# Designing a minibinder against bacterial shikimate kinase

The site on bacterial shikimate kinase posed a problem of mixed chemistry. Aromatic and aliphatic side chains lay beside glycine-rich loops and many charged groups, most of them basic. A binder had to cover the greasy surfaces without stranding the polar groups between them. All structures and binding outcomes described here came from computation, and none was measured in an experiment.

Target sequence: MPLYIVGLPGSGKSAVGRILKEDFGYDVVDFDEILKIETGKSFNDVIKNNGFQTIKSFEGKFLKRFKKFEEKIVVTLGTISNLGLFNGKIIYIKIPKEKFVKRLKKVNKKYSDKELDNVFEEMHSIFSQKADLVISSENKTKFDISKIIDDFYRKNYKK

Starting binder, a helical protein of 83 residues: MTDEEKELAEAFQDYLDALEAARFFTVLSLNSKGQDPSIGKELFKQLEKEALAHEKQKKAEAKVQYKKSVAEIKAKFKKLRKQ

Folding the sequences together gives this model.
């Protein structure tokens, strides 16, 4: 049964995944890695050559495929919303709304604060409702977060 | 970790966060537009191209900012070590 790590951009989930892999010895995969292995193409090349709907179809296949990869930790895209397909424990690494909005405004100024607030509220609601563990990123290093995840994994997966 | 190593690690994390945010906008916009029945196939292909070009541009900008931050941090601590 996989363990899933979800979170919005700025949550540090990719860095946490790297620490879990390199320092804790977990088999950690992310969406882009699996996409490259399965299709031979990057995220952008799949969209360019096959269209965005291929990404959405692959998300469904990716979730189903991870039933076959027990004991893996999966770092998901920040936009994933269909958590009902997950067959494993879900960890949500959350950030404050203001940090999320500030981060995204630096990258794309076309979105209003209200639009980004709405995106945050929707994703936060989905992640909070489905998560088996919610970890606040405030006042924690990425290693602190990784240790919490390691403790959770040992408690729930090491029987 | 030294203070310099901590600042360099933070600059790198900011860079990675900017890359993730750039990707987030690609998926956010195409999810929304892909659910819009008024947007036809040809317009959606154009939106895909625009989203990918925007993501590439923002990732390139993030890399430039990262290199600038690293140079500033290194110059700061080189100066401090001489005091």
């Amino acid at each position: 049964m996989p363990l899933y790590i979800v979170g919005l951009p700025g949550s540090g989930k990719s860095a946490v995944g790297r620490i879990l892999k390199e320092d804790f010895g977990y088999d950690v995969v992310d969406f882009d890695e699996i996409l490259k292995i399965e299709t031979g193409k990057s995220f952008n090349d799949v969209i360019k050559n096959n269209g965005f709907q291929t990404i959405k179809s692959f998300e469904g296949k990716f979730l189903k495929r991870f039933k076959k990869f027990e004991e893996k930790i999966v770092v998901t895209l920040g936009t994933i919303s269909n958590l009902g397909l997950f067959n494993g424990k879900i960890i949500y690494i959350k950030i404050p709304k203001e940090k999320f909005v500030k981060r995204l405004k630096k990258v794309n100024k076309k979105y209003s604060d209200k639009e980004l607030d709405n995106v945050f509220e929707e994703m936060h609601s989905i992640f909070s409702q489905k998560a088996d563990l919610v970890i606040s990123s405030e006042n924690k290093t990425k290693f602190d977060i990784s240790k919490i995840i390691d403790d959770f994994y040992r408690k729930n997966y090491k029987k | 970790m030294t203070d310099e190593e901590k600042e360099l690690a933070e600059a790198f994390q900011d860079y990675l966060d900017a890359l993730e945010a750039a990707r987030f906008f690609t998926v956010l916009s195409l999810n929304s537009k892909g659910q819009d029945p008024s947007i036809g196939k040809e317009l959606f292909k154009q939106l895909e191209k625009e989203a990918l070009a925007h993501e590439k541009q923002k990732k390139a900008e993030a890399k430039v900012q990262y290199k600038k931050s690293v140079a500033e941090i290194k110059a700061k601590f080189k100066k401090l070590r001489k005091q």

In each round, a script made one change to the parent sequence, meaning the best design up to that point. The binder's first helix supplied most of the starting interface, with help from the second.

## Round 1: R23L

R23L was predicted to impair binding severely. On the binder's first helix, R23 had formed a salt bridge with target D32 and rested against target F43. With leucine there, the complex could not be modelled reliably. Leucine has neither the charge nor the reach of arginine, so losing the pairing with D32 was a likely cause. The change was discarded.

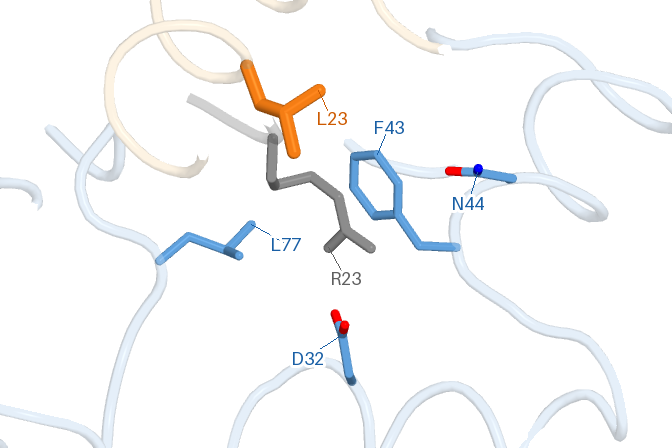
R23L laid onto the parent's pose near target D32 and F43, with the old side chain in gray, the new one in orange and target residues in blue. Here and below, any dashes link polar atoms that lie close in one sampled model; the discussion ignores those that don't recur across predictions.

## Round 2: F24Y

The modelled interface deteriorated with F24Y. Binder F24, also on the first helix, had filled a largely nonpolar pocket lined by target L8, P9, G78, T79, F100, L104 and V119. Tyrosine made a hydrogen bond to the backbone of target G7, but of the old partners it kept only P9, T79 and V119. Accommodating the hydroxyl apparently cost more in packing than the new bond returned, and phenylalanine stayed.

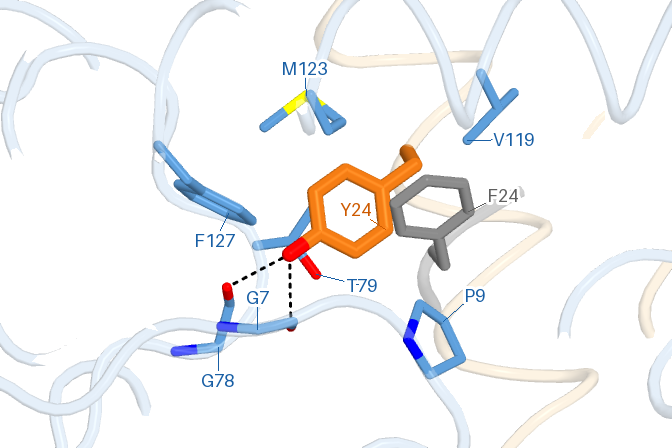
F24Y among target G7, P9, G78, T79 and V119.

## Round 3: A22M

A22M was computed to be unfavorable. Binder A22 had only grazed target V107, whereas methionine lay firmly against it. However, K58 on the binder's second helix lost its packing and backbone hydrogen bond with V107, and binder H54 lost touch with target N108. The longer side chain may have displaced contacts worth more than its own. It was not kept.

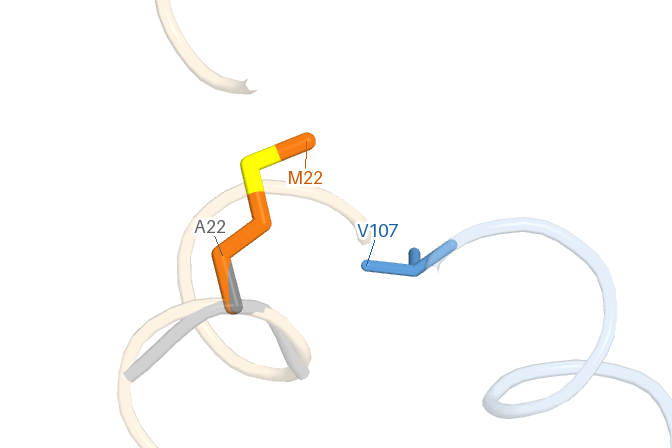
A22M beside target V107.

## Round 4: L30W

L30W was predicted to weaken binding sharply. Binder L30, late in the first helix, had leaned on target F52, as had binder V27, N31 and F44. The tryptophan variant gave no dependable binding mode, so there were no new contacts to inspect. A broad, rigid indole was plausibly too bulky for this cluster, and the parent sequence stood.

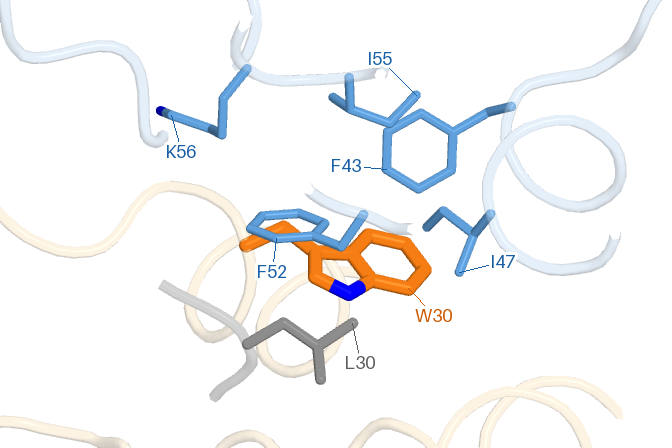
L30W laid onto the parent's pose near target F43, I47 and F52.

## Round 5: F25Y

With F25Y, the modelled interface improved. On the first helix, binder F25 had touched target L104, V107, N108, Y111 and L116. Tyrosine gave up the leucines, kept the other partners and added a hydrogen bond to N108. This partly polar environment probably suited a hydroxyl better than the pocket around binder F24 had.

Elsewhere, binder F12 met target R18 and binder Q13 met target A15 and K142, while some binder contacts with target V107 and N108 lapsed. The new hydrogen bond was therefore only one possible source of the gain. The variant became the parent sequence.

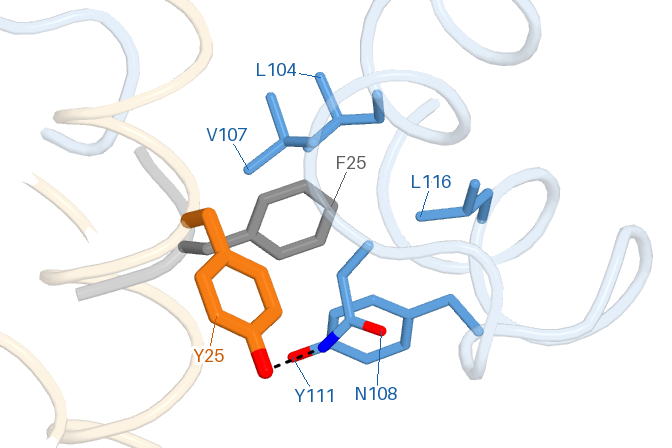
F25Y with target L104, V107, N108, Y111 and L116.

## Round 6: D17V

D17V was computed to be strongly unfavorable. Binder D17, on the first helix, had sat against target G10 and formed a salt bridge with target R103. Valine touched both but could not pair with the arginine's charge. The binder shifted, and its F12 and Q13 lost their recently gained contacts. A new salt bridge between binder D14 and target K106 evidently did not compensate, and the change was dropped.

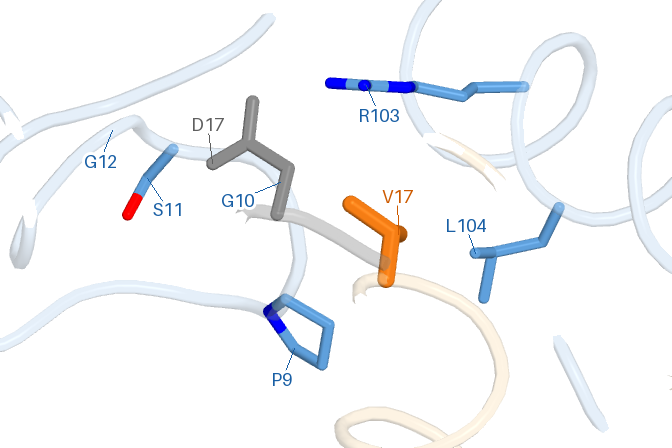
D17V near target P9, G10, G12 and R103.

## Round 7: F24L

F24L was predicted to impair binding by a wide margin. Leucine kept target G78 and V119 and reached M123, but lost the L8, P9, T79, F100 and L104 contacts that phenylalanine had made. The binder also settled into a different position. Together with F24Y, this suggested that the pocket called for a flat, wholly nonpolar ring, and that hydrophobicity alone was insufficient. Binder F24 was retained.

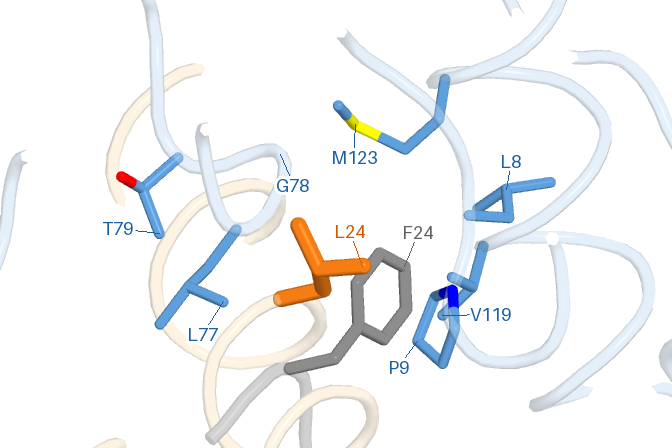
F24L among target L8, P9, G78, T79, V119 and M123.

## Round 8: A21I

The change A21I was predicted to weaken binding. In the parent sequence, binder A21 touched target R103 from the middle of the first helix. Isoleucine added target L104 and V107, but the binder moved, and its F12 and Q13 came away from target R18, A15 and K142. The branched side chain may have acted as a wedge where the helix needed to lie close. Alanine remained.

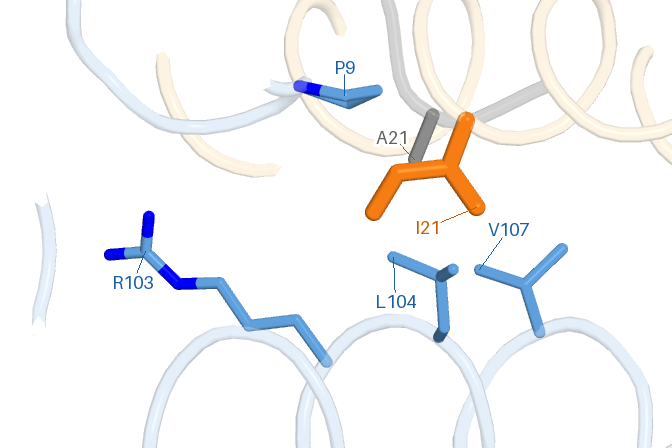
A21I near target P9, R103, L104 and V107.

## Round 9: D17N

The modelled interface deteriorated greatly with D17N. Asparagine still touched target R103, but the salt bridge and the contact with target G10 were gone. Binder Q13 and L16 also lost contacts, including those with target A15 and S14 respectively. Asparagine is close to aspartate in size and shape, so this result and D17V both pointed to the negative charge as the important feature. The parent sequence kept D17.

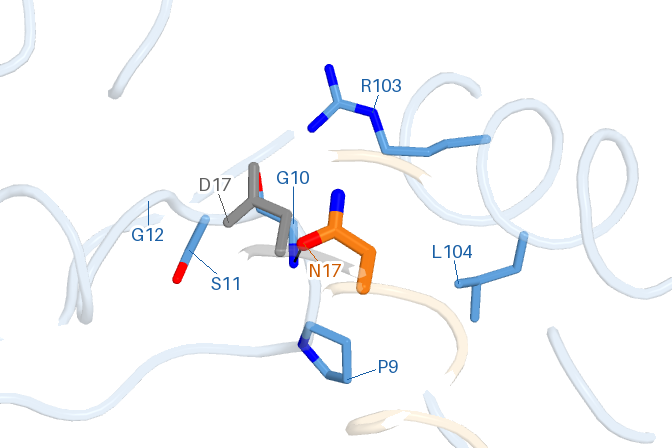
D17N near target G10, G12 and R103.

## Round 10: A9E

A9E was predicted to strengthen binding. Binder A9, early in the first helix, had made no lasting contact with the target. Glutamate reached target R18 and formed a salt bridge, which probably extended the interface without crowding its center.

Farther along, binder Y25 regained target L104, and binder H54 traded its contacts with target V107 for a hydrogen bond to N108. Binder K33 came near target K110, a potentially repulsive pairing that did not cancel the predicted gain. The new parent sequence carried both F25Y and A9E.

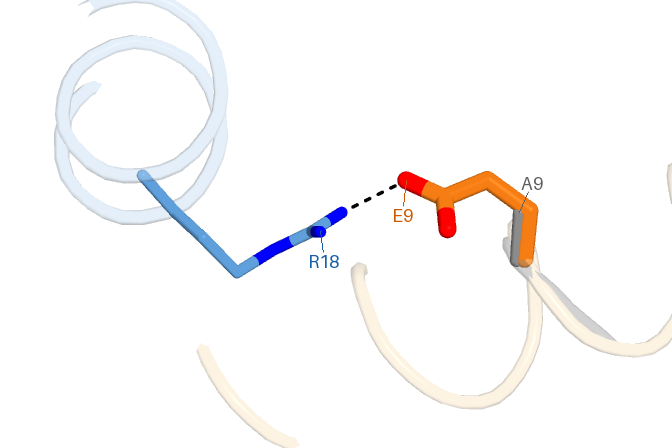
A9E beside target R18.

## Round 11: Q13R

Q13R was computed to be unfavorable for binding. Like glutamine, arginine at this first-helix position lay against target A15 and K142, and binder H54 even regained target V107. The contacts did not explain the decline, although an added positive charge near target R18 and K142 could have been a liability. The change was set aside.

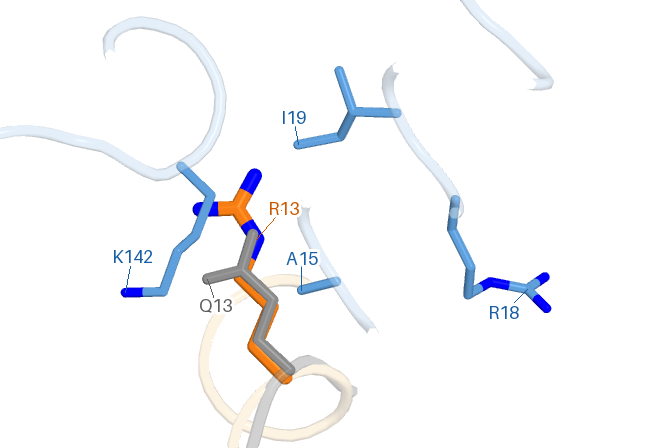
Q13R near target A15, R18, I19 and K142.

## Round 12: Y25F

The reversion Y25F was predicted to impair binding. Both rings touched target L104, V107, N108 and Y111, and binder Y25 had no longer shown its own hydrogen bond to N108 in this parent. With phenylalanine, binder H54 lost its hydrogen bond to N108, and binder K33 moved away from target K110. The comparison again favored tyrosine, perhaps through its influence on the polar contacts around N108, though the mechanism remained uncertain. Y25 stayed.

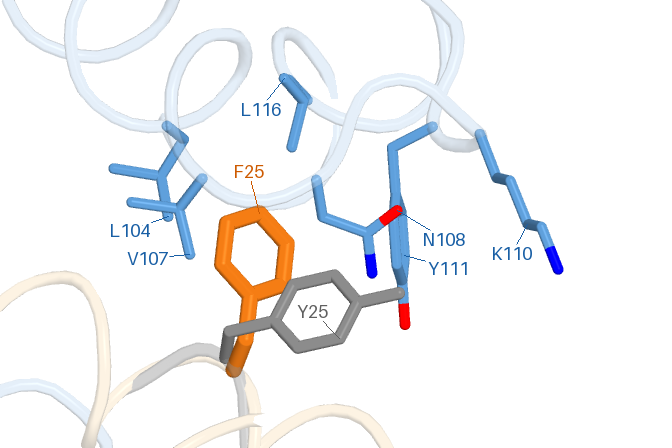
Y25F with target L104, V107, N108, K110 and Y111.

## Round 13: L30G

L30G was computed to be highly unfavorable. Glycine removed the side chain that had covered target F52, and no trustworthy placement of the binder emerged. Its flexibility may also have loosened the helix. Since tryptophan had fared badly too, the position seemed to need a medium-sized nonpolar residue, and leucine was kept.

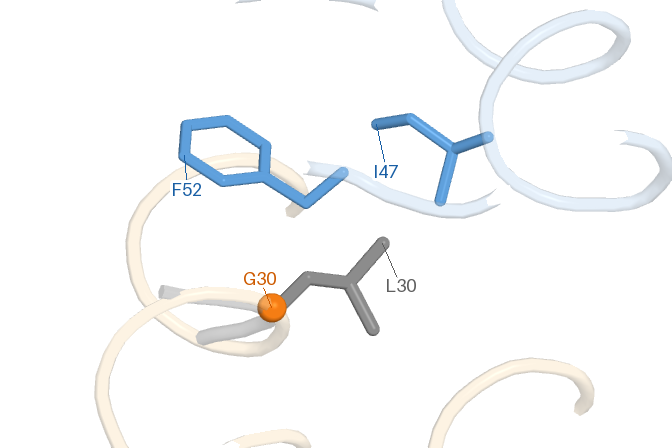
L30G laid out beside target I47 and F52.

## Round 14: R23L

Applied to the current parent sequence, R23L was again predicted to weaken binding drastically. Binder R23 had still been paired with target D32 and resting on F43, and the leucine variant once more yielded no credible complex. The gains from F25Y and A9E apparently could not make up for the missing arginine, so the change was rejected.

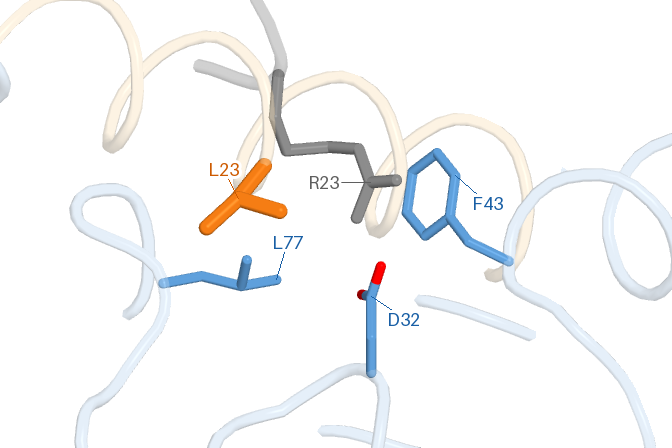
R23L laid onto the parent's pose near target D32, F43 and L77.

## Round 15: A21L

A21L made the modelled interface deteriorate markedly. Leucine left target R103, the alanine's partner, and touched target P9, L104 and Y111 instead. Binder E20 lost its packing against target K13 and its hydrogen bond to S14, while binder Y25 lost target L104. As with isoleucine, extra bulk appeared to win local contacts at the expense of the neighbors. The parent sequence was unchanged.

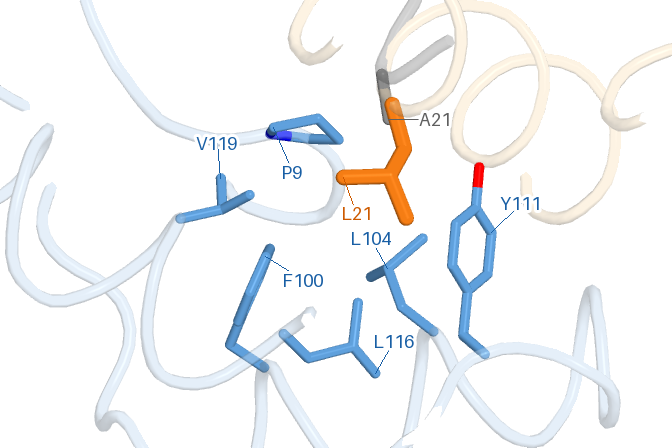
A21L with the old binder laid onto the new pose, near target P9, L104 and Y111.

## The resulting design

The best design was the one from round 10, which differed from the start by F25Y and A9E. It was predicted to bind far better than the starting design, and its interface was modelled with confidence.

Final sequence: MTDEEKELEEAFQDYLDALEAARFYTVLSLNSKGQDPSIGKELFKQLEKEALAHEKQKKAEAKVQYKKSVAEIKAKFKKLRKQ

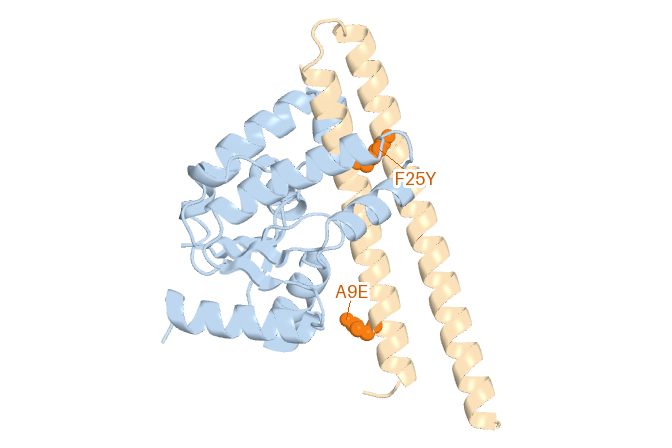
The whole final complex, with the target in pale blue, the binder in pale orange and the side chains that differ from the start as orange spheres.

## What the target wanted from a binder

The predictions favored a nonpolar core with precisely matched charges around it. At the core, binder position 24 needed phenylalanine for the pocket around target P9, F100 and V119, and position 30 needed leucine's intermediate size against target F52. Position 25 did better with tyrosine beside target N108. Binder V27, L28, F44 and L52 added packing but were never varied.

Among the charges, the models favored binder R23 opposite target D32, binder D17 opposite target R103 and binder E9 opposite target R18. Binder D14 and E20 also paired with target R103 and K13 respectively, though their importance went untested.

The predictions argued against neutralizing binder positions 17 or 23, placing arginine at 13, enlarging the alanines at 21 or 22, adding a hydroxyl or removing the ring at 24, and using a much larger or smaller residue at 30. Bulkier side chains that gained contacts locally tended to cost others elsewhere along the binder.